# Single-residue edits to a nanobody against a cyanobacterial DUF4926 protein

The target is a DUF4926 domain-containing protein from Cyanobacteriota: MIEPQLFDVIELLVDLPEFNLSLGARGAIVDCYSDGNYEIEFSDRDGETIALCTLSSNQFVVVWQAQTKRWLLVSEQLATVVDRLSEEEQKQVLNFALSLCQK

The starting binder is a nanobody (VHH): EVQLVESGGGLVQPGGSLRLSCAASGFNFSMFAMSWVRQAPGKGLEWVATIFSRGSRTDYVDSVQGRFTISRDNAKKSLYLQMNSLRAEDTAVYYCARGLSPRRRRNLDNVKRGQGTLVTVSS

Structure prediction before any mutation:
Amino acid sequence: MIEPQLFDVIELLVDLPEFNLSLGARGAIVDCYSDGNYEIEFSDRDGETIALCTLSSNQFVVVWQAQTKRWLLVSEQLATVVDRLSEEEQKQVLNFALSLCQK
Amino acid sequence: EVQLVESGGGLVQPGGSLRLSCAASGFNFSMFAMSWVRQAPGKGLEWVATIFSRGSRTDYVDSVQGRFTISRDNAKKSLYLQMNSLRAEDTAVYYCARGLSPRRRRNLDNVKRGQGTLVTVSS
Repeated sequence: MIEPQLFDVIELLVDLPEFNLSLGARGAIVDCYSDGNYEIEFSDRDGETIALCTLSSNQFVVVWQAQTKRWLLVSEQLATVVDRLSEEEQKQVLNFALSLCQK
Repeated sequence: EVQLVESGGGLVQPGGSLRLSCAASGFNFSMFAMSWVRQAPGKGLEWVATIFSRGSRTDYVDSVQGRFTISRDNAKKSLYLQMNSLRAEDTAVYYCARGLSPRRRRNLDNVKRGQGTLVTVSS
């Protein structure tokens, strides 16, 4: 289980129109709170900060881990997201993955 | 609708103190970092201070470090700036702003902010 940590880079899993942020936007964790929320700093392509706000961990996935200074594999990102799903939803994901393998 | 209303400005002598307030409404205040920015007569906007959404970290521009204290009360949806040891150079209209990083140096004119409160530091 990859738990978000300070200075990790994250990618949004939802649109956040009140912050003017879209799904796929990347930001950095700049503080971690005990209630499972995180302070995130979002920047545009030019490095200009566009938002500094708090998000819950189910709104994003870690894509770069600061402690190890590595990009997480898609499989590691997928495991984190799937871990949040119900058992029935996990079965649906498994079935889809198997269908891709068997084409 | 997002609203930010600054208050607490006035005329004060050098070395004096003022406490600014910002009342916020129309958004989830506790989910945003909040900042103070200021505009001196005839000059552009300058970032002054930022406080994280839970108050866990504060940052200040070098010229006010040690003299100004940013704080917030999330239950009252209010942001504050305690200004001590005021100098003539601190004369400006002060605005509160939401979601502004202390590292933002460009496009400050586009920052969502209130109408401002005037602070005049003069003998």

The site is an acidic surface of strands and loops between target V30 and T54, together with the helical E18 and F19. The binder's CDR1 pairs with the backbone of target L52 and T54, CDR2 meets target V30, D31, Y33, D35 and E39, and an arginine-rich CDR3 faces target E41, D46 and E48. Residues are numbered sequentially along each chain, not by an antibody scheme. All structures and binding effects here are computed, and only experiments could confirm them. Each variant carries one binder edit and is compared with the template, the best design so far.

1. R54→F in CDR2 is predicted to bind much more weakly. The arginine lies against target Y33 and forms a salt bridge with target D35, whereas the variant has no reliable bound pose. A phenyl ring could still meet the tyrosine, so the missing charge is a likely cause.

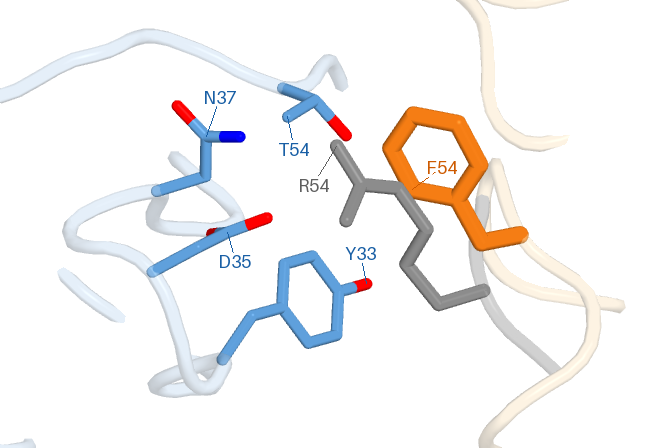
R54→F beside target Y33, D35, N37 and T54, with the old side chain gray, the new one orange and target residues blue. Only one of the repeated predictions is pictured each time, with dashes for its possible hydrogen bonds; some don't hold up in repeat predictions, and the text doesn't count them.

2. With S53→A, the modelled interface deteriorates sharply. The serine hydrogen-bonds to target E39 and T54, and its backbone also bonds to that glutamate. The variant cannot be placed with confidence, which suggests that the hydroxyl missing from alanine helps anchor CDR2.

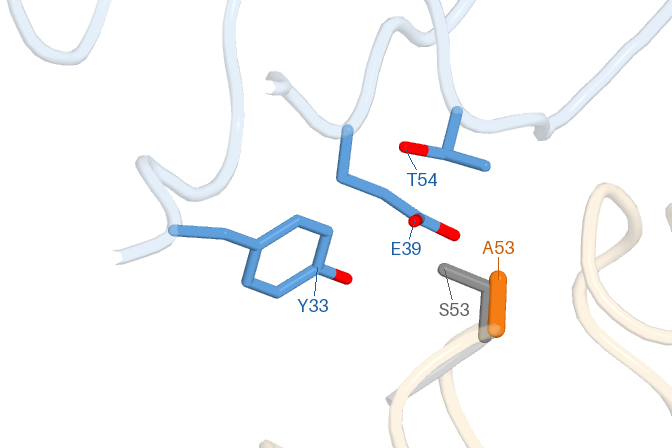
S53→A with target Y33, E39 and T54.

3. F52→V greatly weakens predicted binding. The ring rests against target V30, D31, E39 and L52, and no dependable complex emerges without it. Valine is also hydrophobic but is probably too short to span this patch.

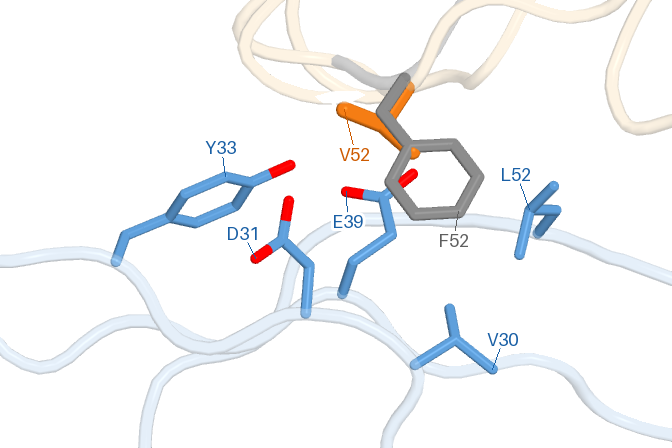
F52→V among target V30, D31, Y33, E39 and L52.

4. A33→R in CDR1 is expected to bind far more weakly. The alanine sits against target L52 while their backbones hydrogen-bond. The variant's position is uncertain, plausibly because chains this close leave no room for arginine.

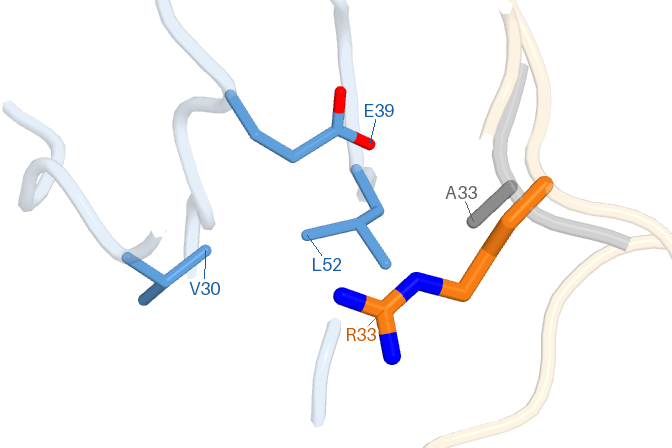
A33→R near target V30, E39 and L52.

5. R104→Q in CDR3 makes the modelled interface deteriorate severely. The arginine lies along target E48 and forms a salt bridge with it, while the variant finds no convincing pose. Neutral glutamine presumably offers this acidic region less attraction.

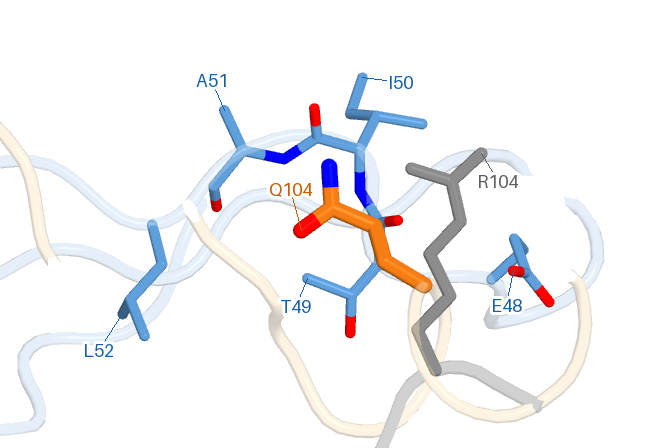
R104→Q laid onto the template's pose, with target E48, T49, I50, A51 and L52.

6. M31→I in CDR1 is predicted to bind more tightly. The backbone hydrogen bond to target T54 persists, while side-chain contact moves from that threonine to target F19. A branched hydrophobic group against the ring may explain the gain, which comes although binder R104 loses its salt bridge to target E48. This variant becomes the template.

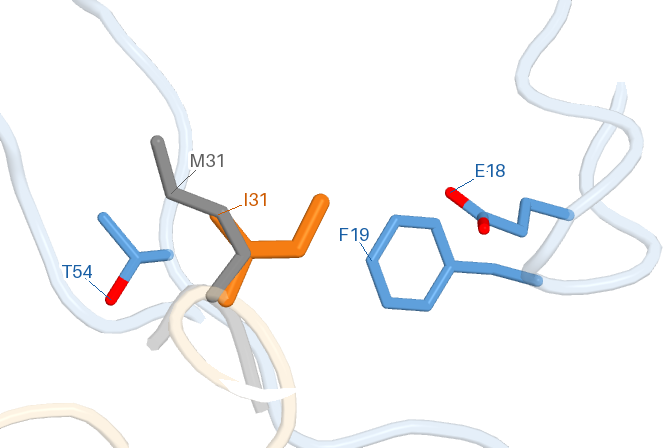
M31→I with target E18, F19 and T54.

7. F32→Y leaves predicted binding about the same. Both rings lie against target E18 and F19, and the added hydroxyl gains no evident partner. The template keeps F32.

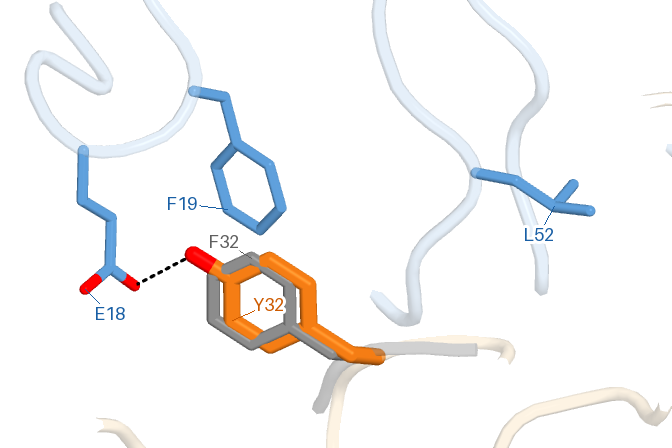
F32→Y beside target E18, F19 and L52.

8. With I31→H, the modelled interface is essentially unchanged. Histidine preserves both the contact with target F19 and the backbone bond to target T54, so an aliphatic side chain does not seem essential here. I31 stays.

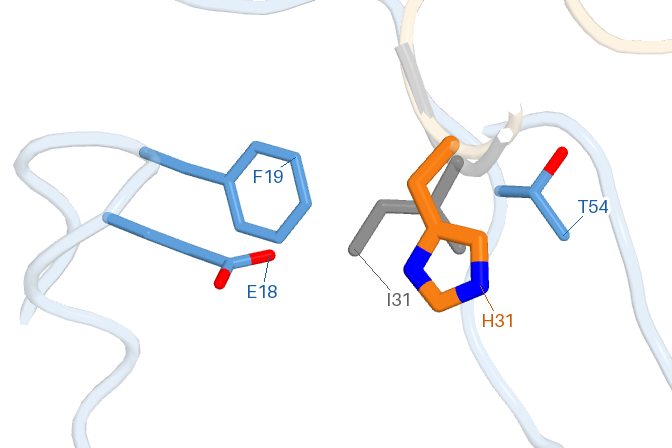
I31→H near target E18, F19 and T54.

9. R104→E is predicted to bind far more weakly. In this template the arginine only grazes target E48 and T49, yet the variant has no trustworthy pose. Together with the glutamine result, this suggests that positive charge matters here even without a steady salt bridge, and glutamate may add repulsion.

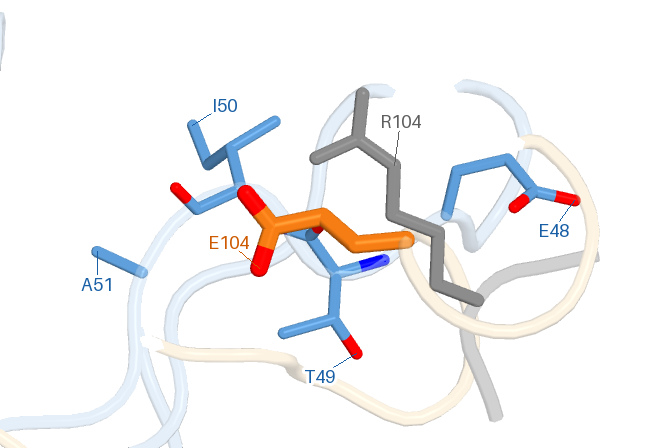
R104→E superposed on the template's pose, with target E48, T49, I50 and A51.

10. F32→R causes a large drop in predicted binding. The ring's contacts with target E18 and F19 give way to a complex that cannot be modelled reliably. Arginine could in principle pair with the glutamate, but aromatic packing appears to matter more.

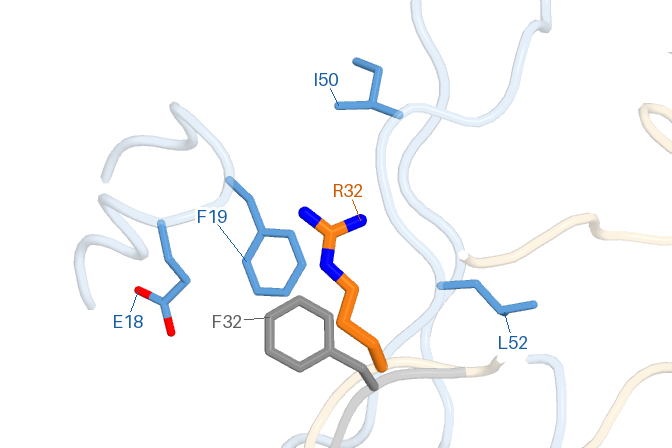
F32→R with target E18, F19, I50 and L52.

11. After S56→L in CDR2, the modelled interface deteriorates. Serine hydrogen-bonds to target D31 and Y33, whereas leucine holds no lasting contact. New hydrogen bonds, from binder R57 to the backbone of target V30 and from the backbone of binder S101 to target T49, apparently fail to compensate.

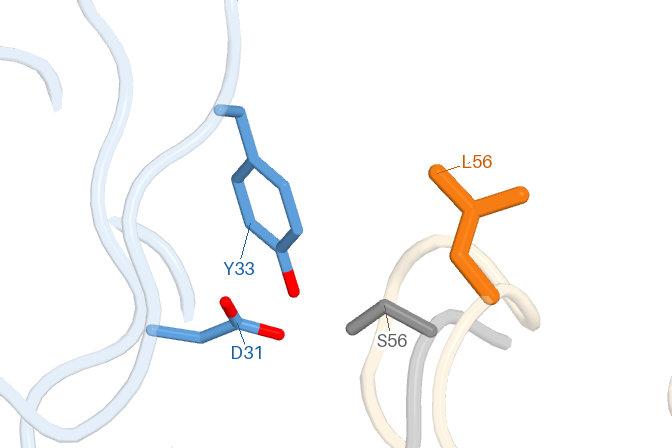
S56→L beside target D31 and Y33.

12. F52→R is expected to bind more weakly. Arginine still touches target V30 and E39, and adds a hydrogen bond to that valine's backbone and a salt bridge to target D31, but it loses target L52. In CDR3, binder G99 gains a backbone bond with target L52 and binder S101 meets target I50 and A51, while binder R103 loses its salt bridge to target E41. The new contacts seem worth less than the ring and that bridge.

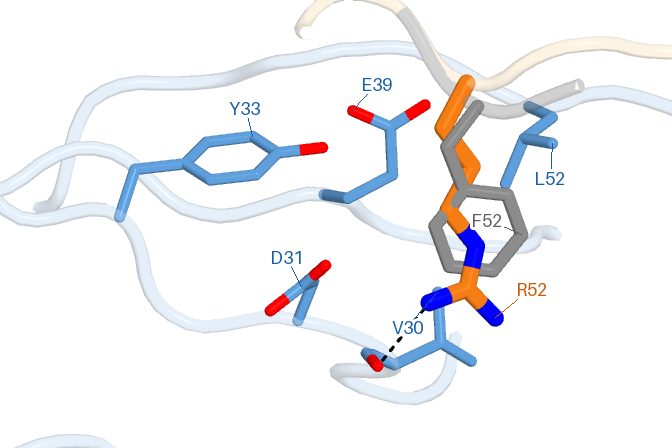
F52→R among target V30, D31, Y33, E39 and L52.

13. With P102→R in CDR3, the modelled interface improves. Neither residue touches the target consistently, so contacts do not explain the gain. Added positive charge near an acidic surface and a less constrained loop backbone are both possible causes. The edit joins I31 in the template.

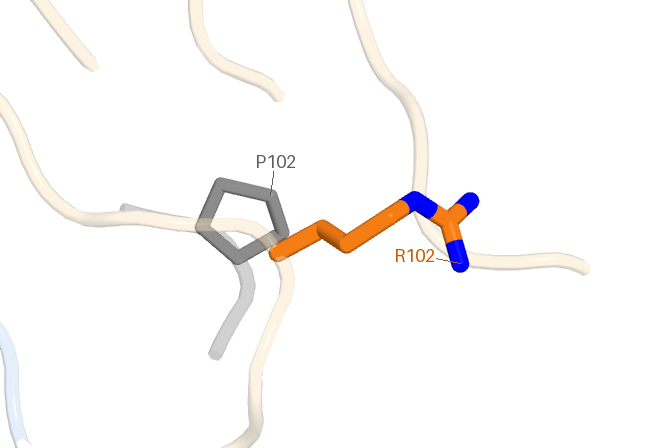
P102→R, with no target residue near enough to draw.

14. S56→H is predicted to bind much more weakly. Histidine keeps a hydrogen bond to target D31 but only leans on target Y33, and binder I31 loses a contact with target T54 present in this template. Binder R57 gains a bond to the backbone of target V30, and binder R106 a salt bridge to target E48. As with leucine, a larger residue seems unable to reproduce serine's hydrogen bonding.

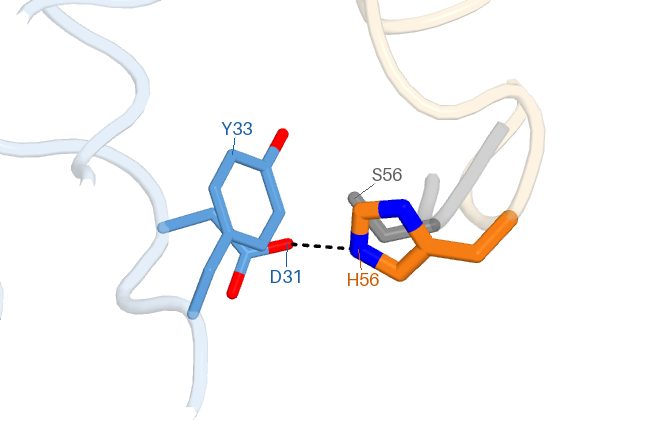
S56→H with target D31 and Y33.

15. I31→M, which restores the starting residue, weakens predicted binding. Isoleucine now touches both target F19 and T54, whereas methionine keeps only the backbone bond to the threonine. The lost packing probably outweighs a salt bridge gained between binder R106 and target E48, in agreement with variant 6.

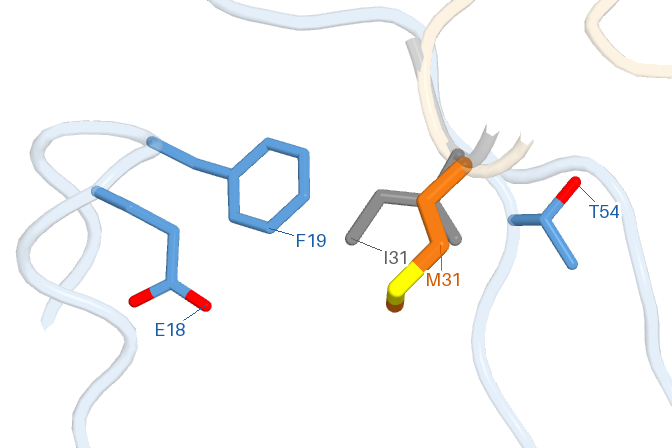
I31→M beside target E18, F19 and T54.

16. F32→W is predicted to bind more tightly. In this template phenylalanine touches only target F19, while tryptophan reaches target E18 as well, and binder G99 gains a backbone hydrogen bond with target L52. The broader ring may cover the helix better and help seat CDR3. The edit is carried forward.

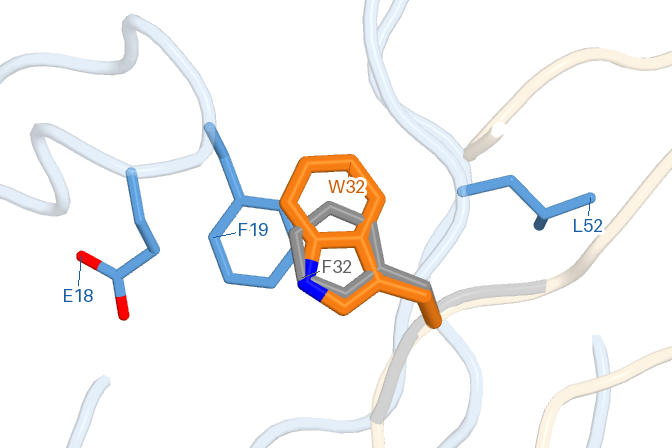
F32→W near target E18, F19 and L52.

17. With G99→H in CDR3, the modelled interface deteriorates greatly. Histidine touches target A51 but loses glycine's backbone bond to target L52. Binder S101 and R104 also stop resting against target T49, and R104 loses its hydrogen bond to that residue's backbone. A bulky side chain here probably pushes the loop off the strand.

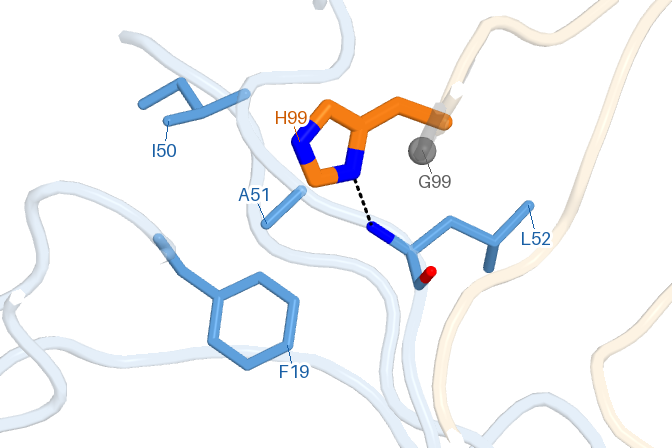
G99→H with target F19, I50, A51 and L52.

The best design is variant 16, which combines M31→I, F32→W and P102→R. Its interface is modelled with confidence, and it is predicted to bind far more tightly than the starting nanobody.

Its sequence is: EVQLVESGGGLVQPGGSLRLSCAASGFNFSIWAMSWVRQAPGKGLEWVATIFSRGSRTDYVDSVQGRFTISRDNAKKSLYLQMNSLRAEDTAVYYCARGLSRRRRRNLDNVKRGQGTLVTVSS

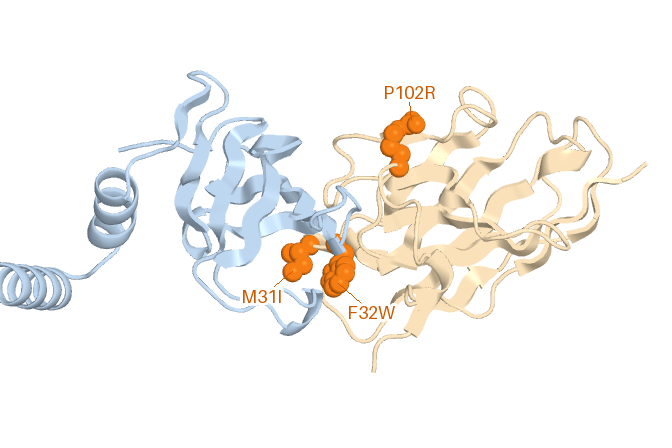
The final complex, with the target pale blue, the binder pale orange and the side chains that differ from the start as orange spheres.

Against this target, the predictions favor close backbone pairing with the strand bearing target L52 and T54, using small residues at binder positions 33 and 99. Beside the helix, they favor an aromatic residue at binder position 32, with tryptophan the best of those tried. At binder position 31 they prefer a side chain that reaches target F19, as isoleucine and histidine both do.

In the binder's CDR2, the preferred residues are F52 for broad packing, S53 and S56 for compact hydrogen bonding, and R54 for its contacts with target Y33 and D35. In CDR3, the predictions favor arginine at 104 and also at 102, despite the latter's lack of steady contact. Binder R103 and R106 form salt bridges with target E41 and D46 in the final model, though neither is tested by an edit. The binder edits that the predictions disfavor are added bulk at 33, 56 or 99, loss of the ring at 32 or 52, loss of the hydroxyl at 53, and removal of the positive charge at 54 or 104.